The target is purine nucleoside phosphorylase from Alphaproteobacteria.

Target sequence: MAEPSGEPPRWTSDALGDVPHGFFGSRGGVSSGAVEGLNCGFGANDDPLAVTENRRRVVEAVLPGAPLVGPYQVHSPTAVLVEQAWPDDARPEADAVVTDRPGILLGILTADCTPVLLADREAGVVAAAHAGWRGAHGGVLESTLAAMERLGARPSRIVAAIGPTIAQPSYEVADDFRTEFTASDDRFFLEGRAGHWQFDLPGYVAARLKAGGIGRIDDLGIDTYVQEERCYSYRRATHRREPTYGRQLSVIGLP

Starting nanobody (VHH) binder, with residues numbered sequentially along each chain: QVQLQESGGGLVQPGGSLRLSCAASGDINSFDHLGWYRQSPGKQRELVATIDHDGDTYHVYSVKGRFTISRENAKNAWYLQMNSLKPEDTGVYYCHADRAWVPASWGQGTQVTVSS

Modelled complex:
Amino acid sequence: MAEPSGEPPRWTSDALGDVPHGFFGSRGGVSSGAVEGLNCGFGANDDPLAVTENRRRVVEAVLPGAPLVGPYQVHSPTAVLVEQAWPDDARPEADAVVTDRPGILLGILTADCTPVLLADREAGVVAAAHAGWRGAHGGVLESTLAAMERLGARPSRIVAAIGPTIAQPSYEVADDFRTEFTASDDRFFLEGRAGHWQFDLPGYVAARLKAGGIGRIDDLGIDTYVQEERCYSYRRATHRREPTYGRQLSVIGLP
Amino acid sequence: QVQLQESGGGLVQPGGSLRLSCAASGDINSFDHLGWYRQSPGKQRELVATIDHDGDTYHVYSVKGRFTISRENAKNAWYLQMNSLKPEDTGVYYCHADRAWVPASWGQGTQVTVSS
């Protein structure tokens, strides 16, 4: 349902302190139909003017007047440094963005994949990472930490917040998915129906971050699948035979 | 820019089968979701089926049980196997691939005609 112009609701992490940030959901926007609410992605054949207004509302709520900068997400392990805003048609292929520049709002888009917002407040370095299973398995979190370190961050000072994502009770995967993983990853799989498992994507993401030696992980524990009123979910839309789905935006910046 | 090219359309009698193919110029694992749409004469383009990067599929009710979407990552391609075709399946079929930040990629379309 379209909302009047105003501040859309968001989740925040106390662990990130006063760093401008937010995990936005599906509420508080102007999109209609199957992508009703705060859809911030162009991939759903939504009205481009609605997507533009939805993104404007997010920016105004978090870091008014800042350019919103997100990568051309391709499920890769690649993180890029952002020194300035780039045109929409020149987005680098990457799945994480990192900056030490004030006045830039970094963003990533998800609908079940794991959004991670990271900061080293002392060094003045922030990052946003899109961690689907391929990106996480391929090393996007490690690349994000490495890029943050190149800008002066130190792992022991980095705080990471994990936002709305598909949770293990909702993330059924088949046996052949599991063959991509090794025995050390068995802890992220629980038995499901015959030939299937329940995969713990946010737990996997948290484990990769912890292995990177970061100071704190705050997993907000929000399952996009069950949060029907507040989150878009590709898996839920698929199970309900909906024709498309929206994407929520997670953002972080420096004032 | 990833280019998408459909093939496999044609004229078929009711009850027959066709297999559509979509070839992509880039790595299909980079998309969020892959799909097929169709457009009947005088109507808007409508979704037919999708497949995601972990292999999960969706088919609209009117084709469920008759059409099957699949993907072949090594060939950067995905397919629509269409069985038990009906005259109402007639239309131009488009392959589709989406990403979050940019508008989706579309093929140019392939004609499917089911004539009694």
């Amino acid at each position: 349902m379209a909302e009047p112009s105003g501040e859309p609701p968001r989740w925040t992490s106390d662990a990130l302190g006063d760093v401008p940030h937010g995990f936005f959901g599906s509420r508080g926007g102007v999109s209609s139909g199957a992508v009703e609410g705060l859809n911030c992605g162009f991939g759903a054949n939504d009205d481009p003017l609605a997507v533009t207004e939805n993104r404007r509302r997010v920016v105004e709520a978090v870091l008014p007047g800042a350019p919103l900068v997100g990568p051309y997400q391709v499920h890769s392990p690649t993180a890029v440094l952002v020194e300035q805003a780039w045109p929409d048609d020149a987005r680098p292929e990457a799945d994480a963005v990192v900056t030490d520049r004030p006045g830039i709002l970094l963003g990533i888009l998800t609908a079940d994949c794991t959004p991670v917002l990271l900061a080293d407040r002392e060094a003045g370095v922030v990052a946003a990472a899109h961690a689907g299973w391929r990106g996480a398995h391929g090393g996007v979190l490690e690349s994000t930490l490495a890029a943050m370190e190149r800008l002066g961050a130190r792992p022991s000072r980095i705080v990471a917040a994990i936002g709305p994502t598909i949770a293990q009770p909702s993330y059924e995967v088949a046996d052949d998915f599991r063959t991509e993983f090794t025995a050390s990853d068995d802890r992220f799989f629980l038995e499901g129906r015959a030939g299937h498992w329940q995969f713990d994507l946010p737990g996997y993401v948290a484990a990769r971050l912890k292995a990177g030696g970061i100071g704190r992980i705050d997993d907000l524990g929000i399952d996009t699948y069950v949060q029907e009123e507040r989150c878009y979910s590709y898996r839920r839309a698929t199970h309900r035979r909906e024709p498309t789905y929206g994407r929520q935006l997670s953002v972080i910046g420096l004032p | 820019q990833v280019q998408l090219q459909e093939s496999g359309g044609g004229l078929v009698q009711p009850g027959g089968s066709l297999r559509l193919s979509c070839a992509a110029s880039g790595d299909i694992n980079s998309f969020d979701h892959l799909g097929w749409y169709r457009q009947s004469p005088g109507k808007q383009r409508e979704l037919v089926a999708t497949i995601d990067h972990d292999g999960d599929t969706y088919h609209v009710y009117s084709v469920k049980g008759r059409f099957t979407i699949s993907r072949e990552n090594a060939k950067n391609a995905w397919y629509l196997q269409m069985n038990s075709l009906k005259p109402e399946d007639t239309g131009v079929y488009y392959c589709h691939a989406d990403r979050a930040w940019v508008p989706a990629s579309w093929g140019q379309g392939t004609q499917v005609t089911v004539s009694s």

All structures described here, and every gain, loss or lack of change in binding, come from computation rather than measurement.

Trial 1 introduces S30I into CDR1 of the starting design, which serves as the first reference. Binder S30 rests against target V74. With isoleucine in its place, predicted binding is weaker, and the mutation is dropped. I30 reaches only the same valine. Elsewhere, binder Y37, T50 and H53 gain hydrogen bonds, but N29 loses its hold on target R134 and L47 leaves target P243. The bulkier, branched side chain may shift the loop without finding a new partner.

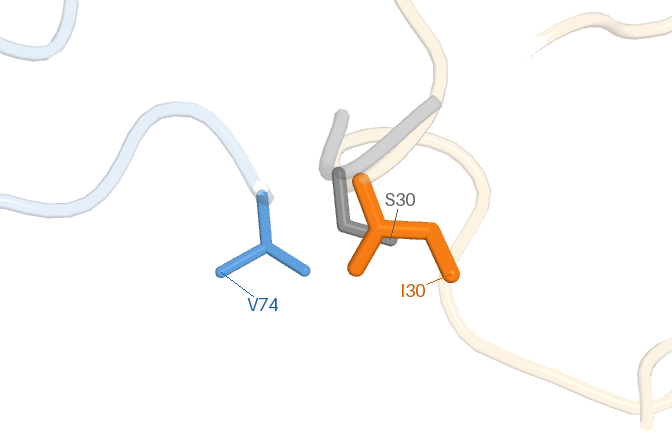
S30I beside target V74, with the old side chain in gray, the new one in orange and target residues in blue. In every panel, a dashed line is a polar contact in that particular model; only those that persist from model to model count as bonds in the text.

Trial 2 tests H33D, also in CDR1. Binder H33 lies against target Y234 and Y245 and forms a hydrogen bond with the latter. The mutation is predicted to be damaging and is not kept. D33 preserves the hydrogen bond but no longer packs against either ring. The likely cost is this lost packing, together with a negative charge placed among the tyrosines and close to binder D32.

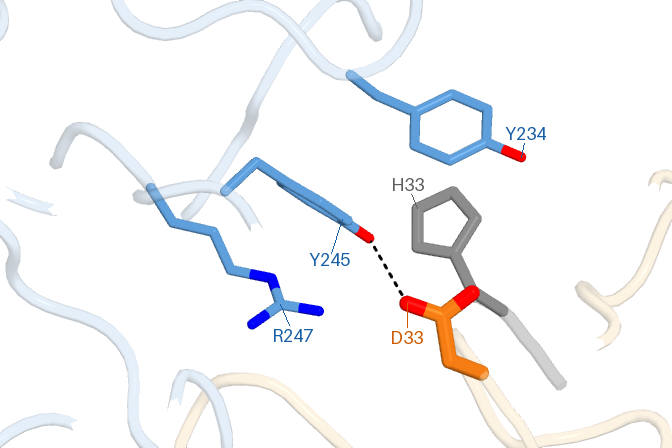
H33D with target Y234, Y245 and R247.

In trial 3 the mutation is F31H, at a CDR1 residue that only grazes target H75. Predicted binding is weaker, so the reference stands. H31 has no persistent contact with the target, and the interactions of binder N29 with target R134 and of binder D52 with target Y234 disappear. These indirect losses suggest that the phenylalanine supports the shape of the loop, a role that a more polar ring fills less well.

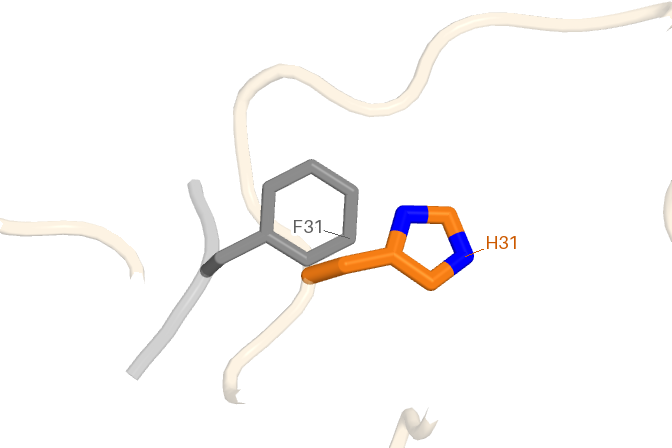
F31H, with no target residue near enough to be drawn.

Trial 4 examines N29E in CDR1, where the binder's asparagine lies along target R134 and hydrogen-bonds to it. The change is predicted to be damaging and is discarded. E29 does form a salt bridge with R134, but the close packing is gone. An ion pair that remains exposed to water often contributes little, and this one probably fails to repay the fit it replaces.

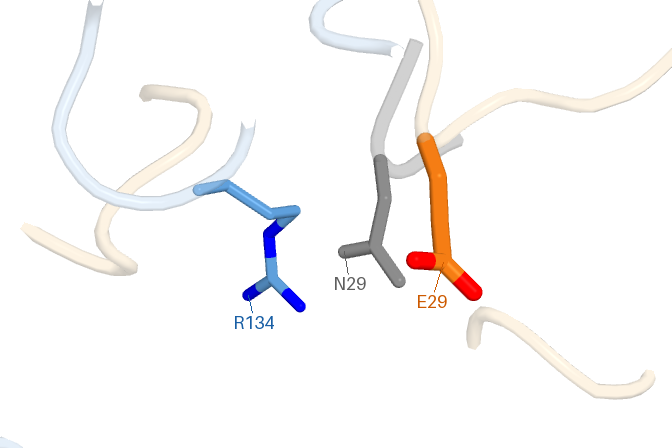
N29E next to target R134.

Trial 5 moves to CDR3 with A100D. Binder A100 sits against target L109 and R247, and its backbone hydrogen-bonds to that of target F42. Predicted binding is weaker with aspartate, and alanine is retained. D100 keeps the F42 bond and adds a salt bridge to target R247, packing against G41, and hydrogen bonds to G43 and R55. However, it loses L109, while in CDR1 binder N29 releases target R134 and S30 moves from target V74 to E93. The new polar contacts may not cover the cost of stripping water from a carboxylate in a tight, partly hydrophobic site.

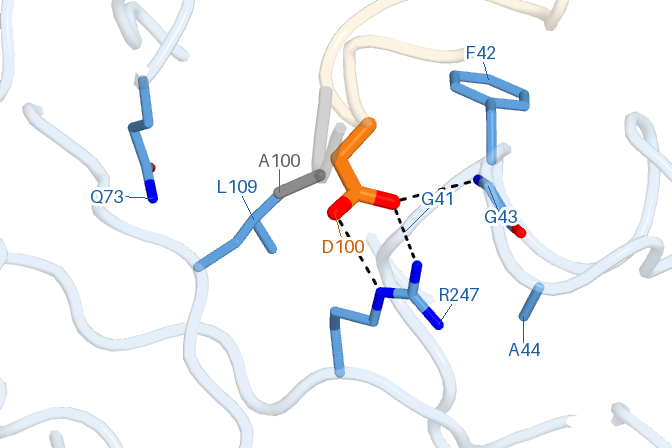
A100D among target G41, F42, G43, Q73, L109 and R247.

Trial 6 makes P103R, replacing a CDR3 proline that leans on target F42. This mutation is predicted to be damaging and is set aside. R103 only brushes target F42, G43, N45, D46 and P48, with no salt bridge to the aspartate. Other contacts rearrange: binder Y37, T50 and D52 gain polar partners, whereas L47 loses target P243 and Y58 loses its bond to the backbone of target R241. Proline probably both stiffens the loop and offers the phenyl ring a compact nonpolar surface, which a flexible arginine does not.

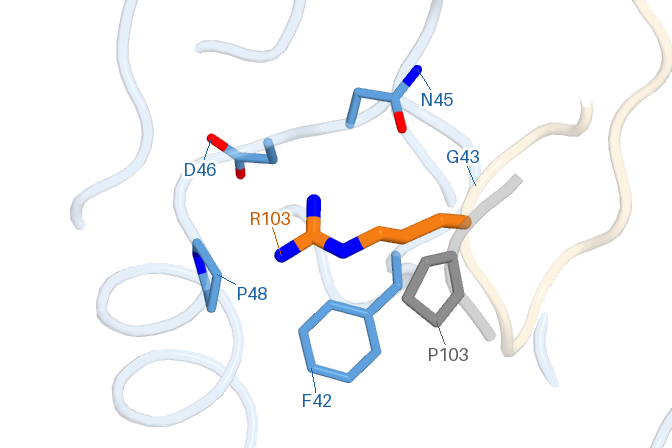
P103R near target F42, G43, N45, D46 and P48.

Trial 7 places H96M at the base of CDR3, where the binder's histidine makes only glancing contact with target G43 and N45. Predicted binding is weaker, and the starting design remains the reference. M96 has no steady target partner, and binder D98 no longer lies against G43. The histidine may help to position the stretch of CDR3 that follows it, although the contacts give only limited evidence for this.

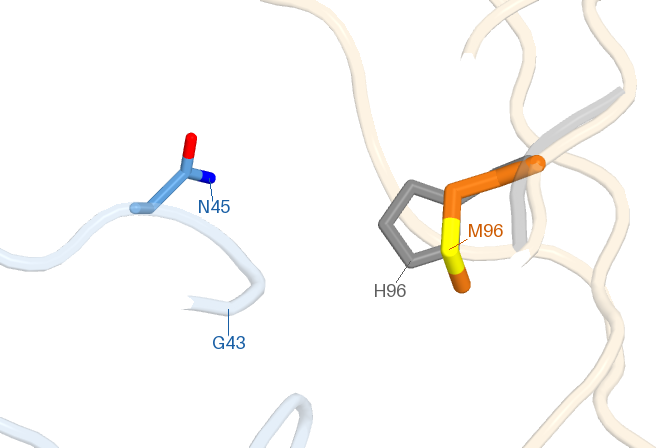
H96M with target G43 and N45.

Trial 8 concerns D52A in CDR2. Binder D52 rests against target Y234 and has no hydrogen bond or salt bridge with the target in the reference. The mutation is predicted to be advantageous, and this variant becomes the reference. A52 keeps the Y234 contact and adds nothing new, so the contacts alone do not explain the gain. Plausibly, a methyl group is cheaper to bury against the ring than a carboxylate, especially as binder D54 and D56 already pair with the nearby target R235.

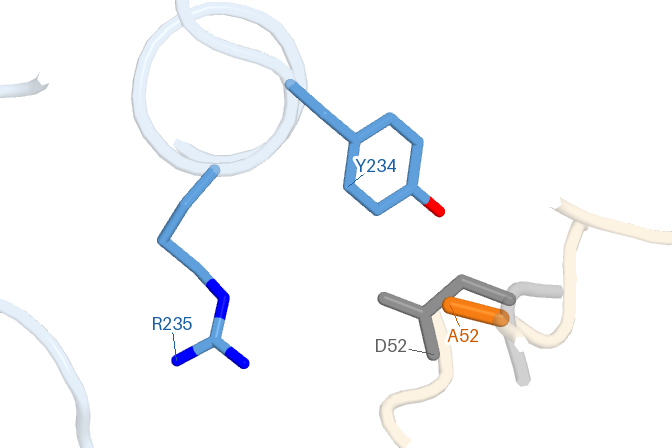
D52A beside target Y234 and R235.

Trial 9 applies F31N to the reference carrying D52A. Binder F31 again has only marginal contact with target H75. Predicted binding is much weaker, and the phenylalanine stays. N31 makes no lasting contact with the target, a difference too small to account for so large an effect. Since histidine is also unfavorable here, the result suggests that the binder needs a large hydrophobic side chain at this position to organize CDR1.

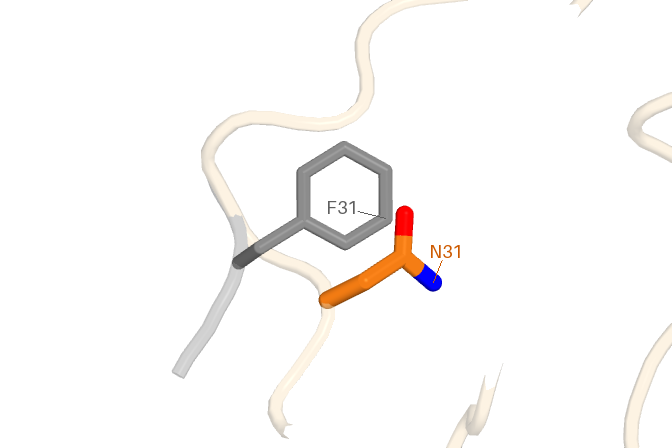
F31N, with no target residue within drawing range.

Trial 10 tests S30A at the CDR1 serine that touches target V74. The mutation is predicted to be tolerated, with essentially no change in binding, and the reference is left as it is. A30 meets V74 just as serine does. Taken with S30I, this suggests that small size matters more at this position than the hydroxyl group.

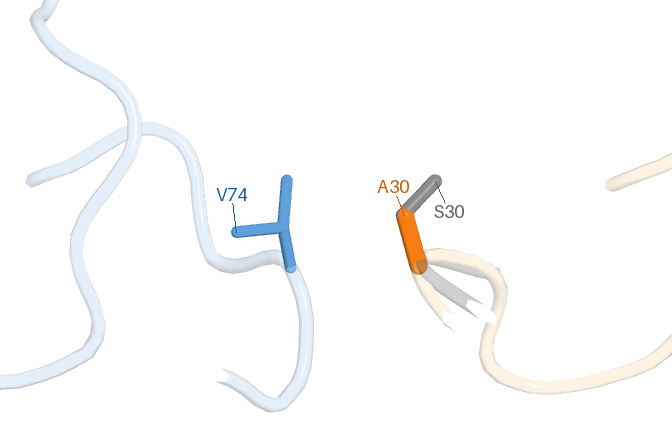
S30A against target V74.

Trial 11 introduces H33N, replacing the CDR1 histidine that contacts target Y234 and Y245 and hydrogen-bonds to Y245. Predicted binding is stronger, and the reference now carries H33N/D52A. N33 hydrogen-bonds to both tyrosines and stays packed against Y234. Binder D98 also recovers a hydrogen bond to Y245 that is present in the starting design. A neutral amide can both donate and accept hydrogen bonds, which may explain why it suits the tyrosine hydroxyls better than the similarly sized aspartate. The comparison is imperfect, because H33D was tested with D52 still present.

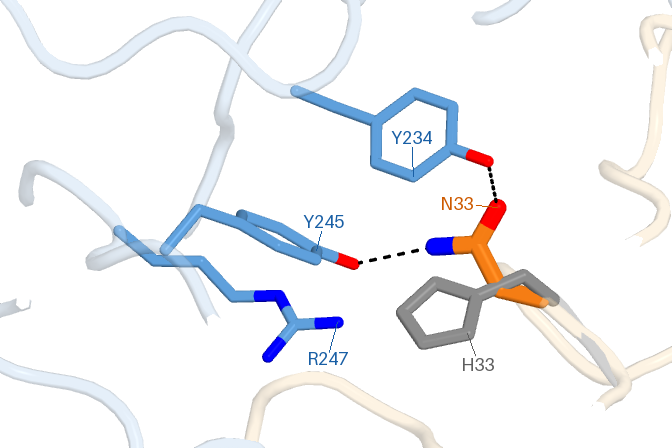
H33N with target Y234, Y245 and R247.

Trial 12 makes Y58E in CDR2, where the binder's tyrosine lies across target T238 and R241. The mutation is predicted to be advantageous, giving H33N/D52A/Y58E as the new reference. E58 keeps both contacts and adds a salt bridge to R241. The same arginine now also hydrogen-bonds to the backbone of binder H59 and touches V60, while binder Y37 bonds to the backbone of target P243. Unlike N29E, this mutation adds an ion pair without giving up packing, which is the likely reason for the gain. The negative charge may also offset binder K64, which lies close to R241.

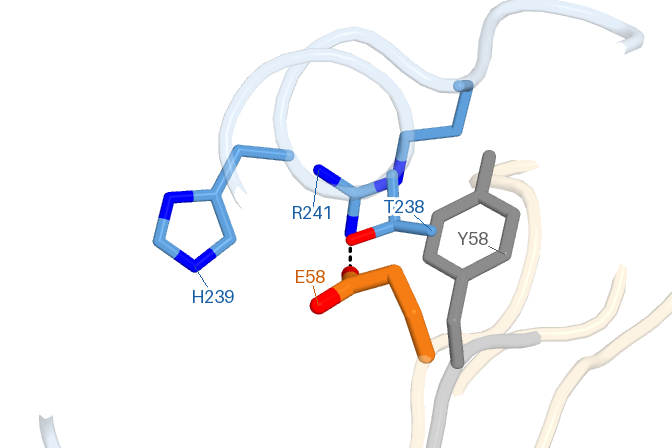
Y58E with target T238, H239 and R241.

Trial 13 repeats S30A on this reference, in which binder S30 still touches target V74. Predicted binding is about the same, and serine is kept. A30 maintains the valine contact, so the hydroxyl appears dispensable in this background too.

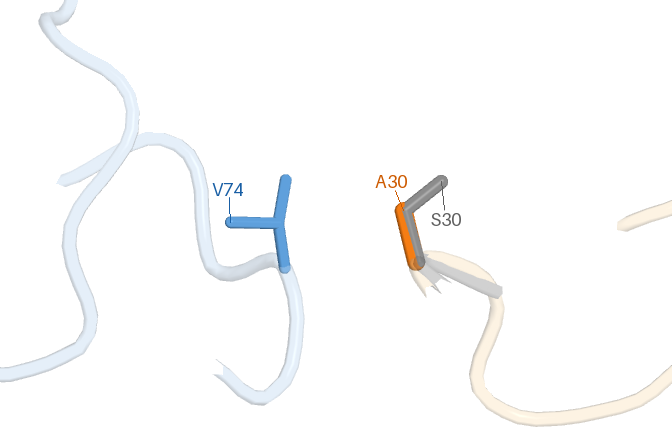
S30A and the neighboring target residue V74.

Trial 14 tests N29T, at the CDR1 asparagine that packs and hydrogen-bonds with target R134. The change is predicted to be tolerated but brings no clear benefit, and it is not adopted. T29 stays against the arginine without the hydrogen bond. Because threonine keeps the packing and is neutral in effect, whereas glutamate loses it and is unfavorable, close fit to R134 seems to matter more than a polar bond.

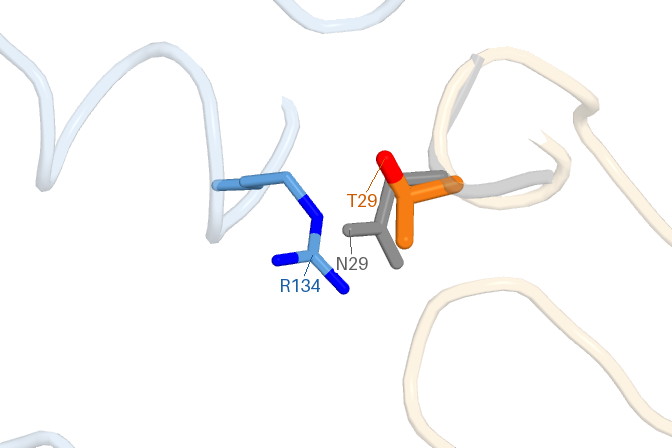
N29T alongside target R134.

The best design overall is H33N/D52A/Y58E. Its interface is modelled with confidence, and its predicted binding is much stronger than that of the starting design.

Final sequence: QVQLQESGGGLVQPGGSLRLSCAASGDINSFDNLGWYRQSPGKQRELVATIAHDGDTEHVYSVKGRFTISRENAKNAWYLQMNSLKPEDTGVYYCHADRAWVPASWGQGTQVTVSS

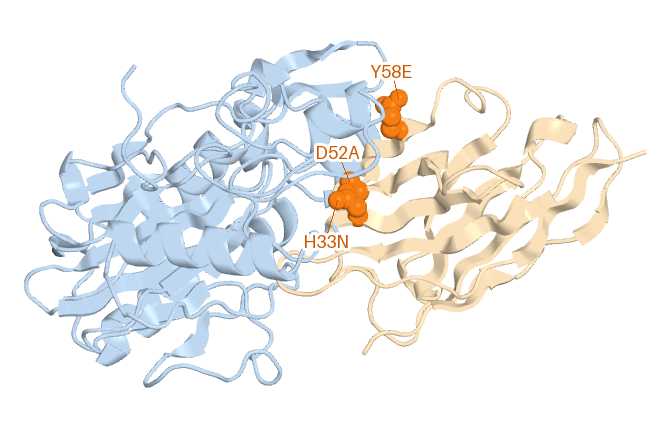
The whole final complex, with the target in pale blue, the binder in pale orange and the side chains that differ from the start as orange spheres.

Against this target, the predictions favor a binder that anchors CDR3 in the target surface and matches the surrounding arginines and tyrosines. Binder W101 sits among target R55, G70, Q73, R91, G107, I108, L109 and L249, while R99 and V102 meet target Y72. Binder D32 and D98 pair with target R247, and D54 and D56 with target R235. These positions are not varied in the trials, so their importance is inferred from the modelled contacts alone.

Among the binder positions tested, the predictions favor a neutral amide at 33 for target Y234 and Y245, a small nonpolar residue at 52 against Y234, and glutamate at 58 for R241. They also favor a compact neutral residue at 29 against R134, serine or alanine at 30 beside V74, alanine at 100 next to L109, and proline at 103 against F42. F31 and H96 are best retained despite their slight contact with the target. The changes to avoid are added bulk at 30, polar replacements at 31, a long charged side chain at 103, and acidic residues at 29, 33, 52 or 100. Although the site is rich in arginine, an added negative charge is predicted to help only where it forms a salt bridge while preserving the existing packing.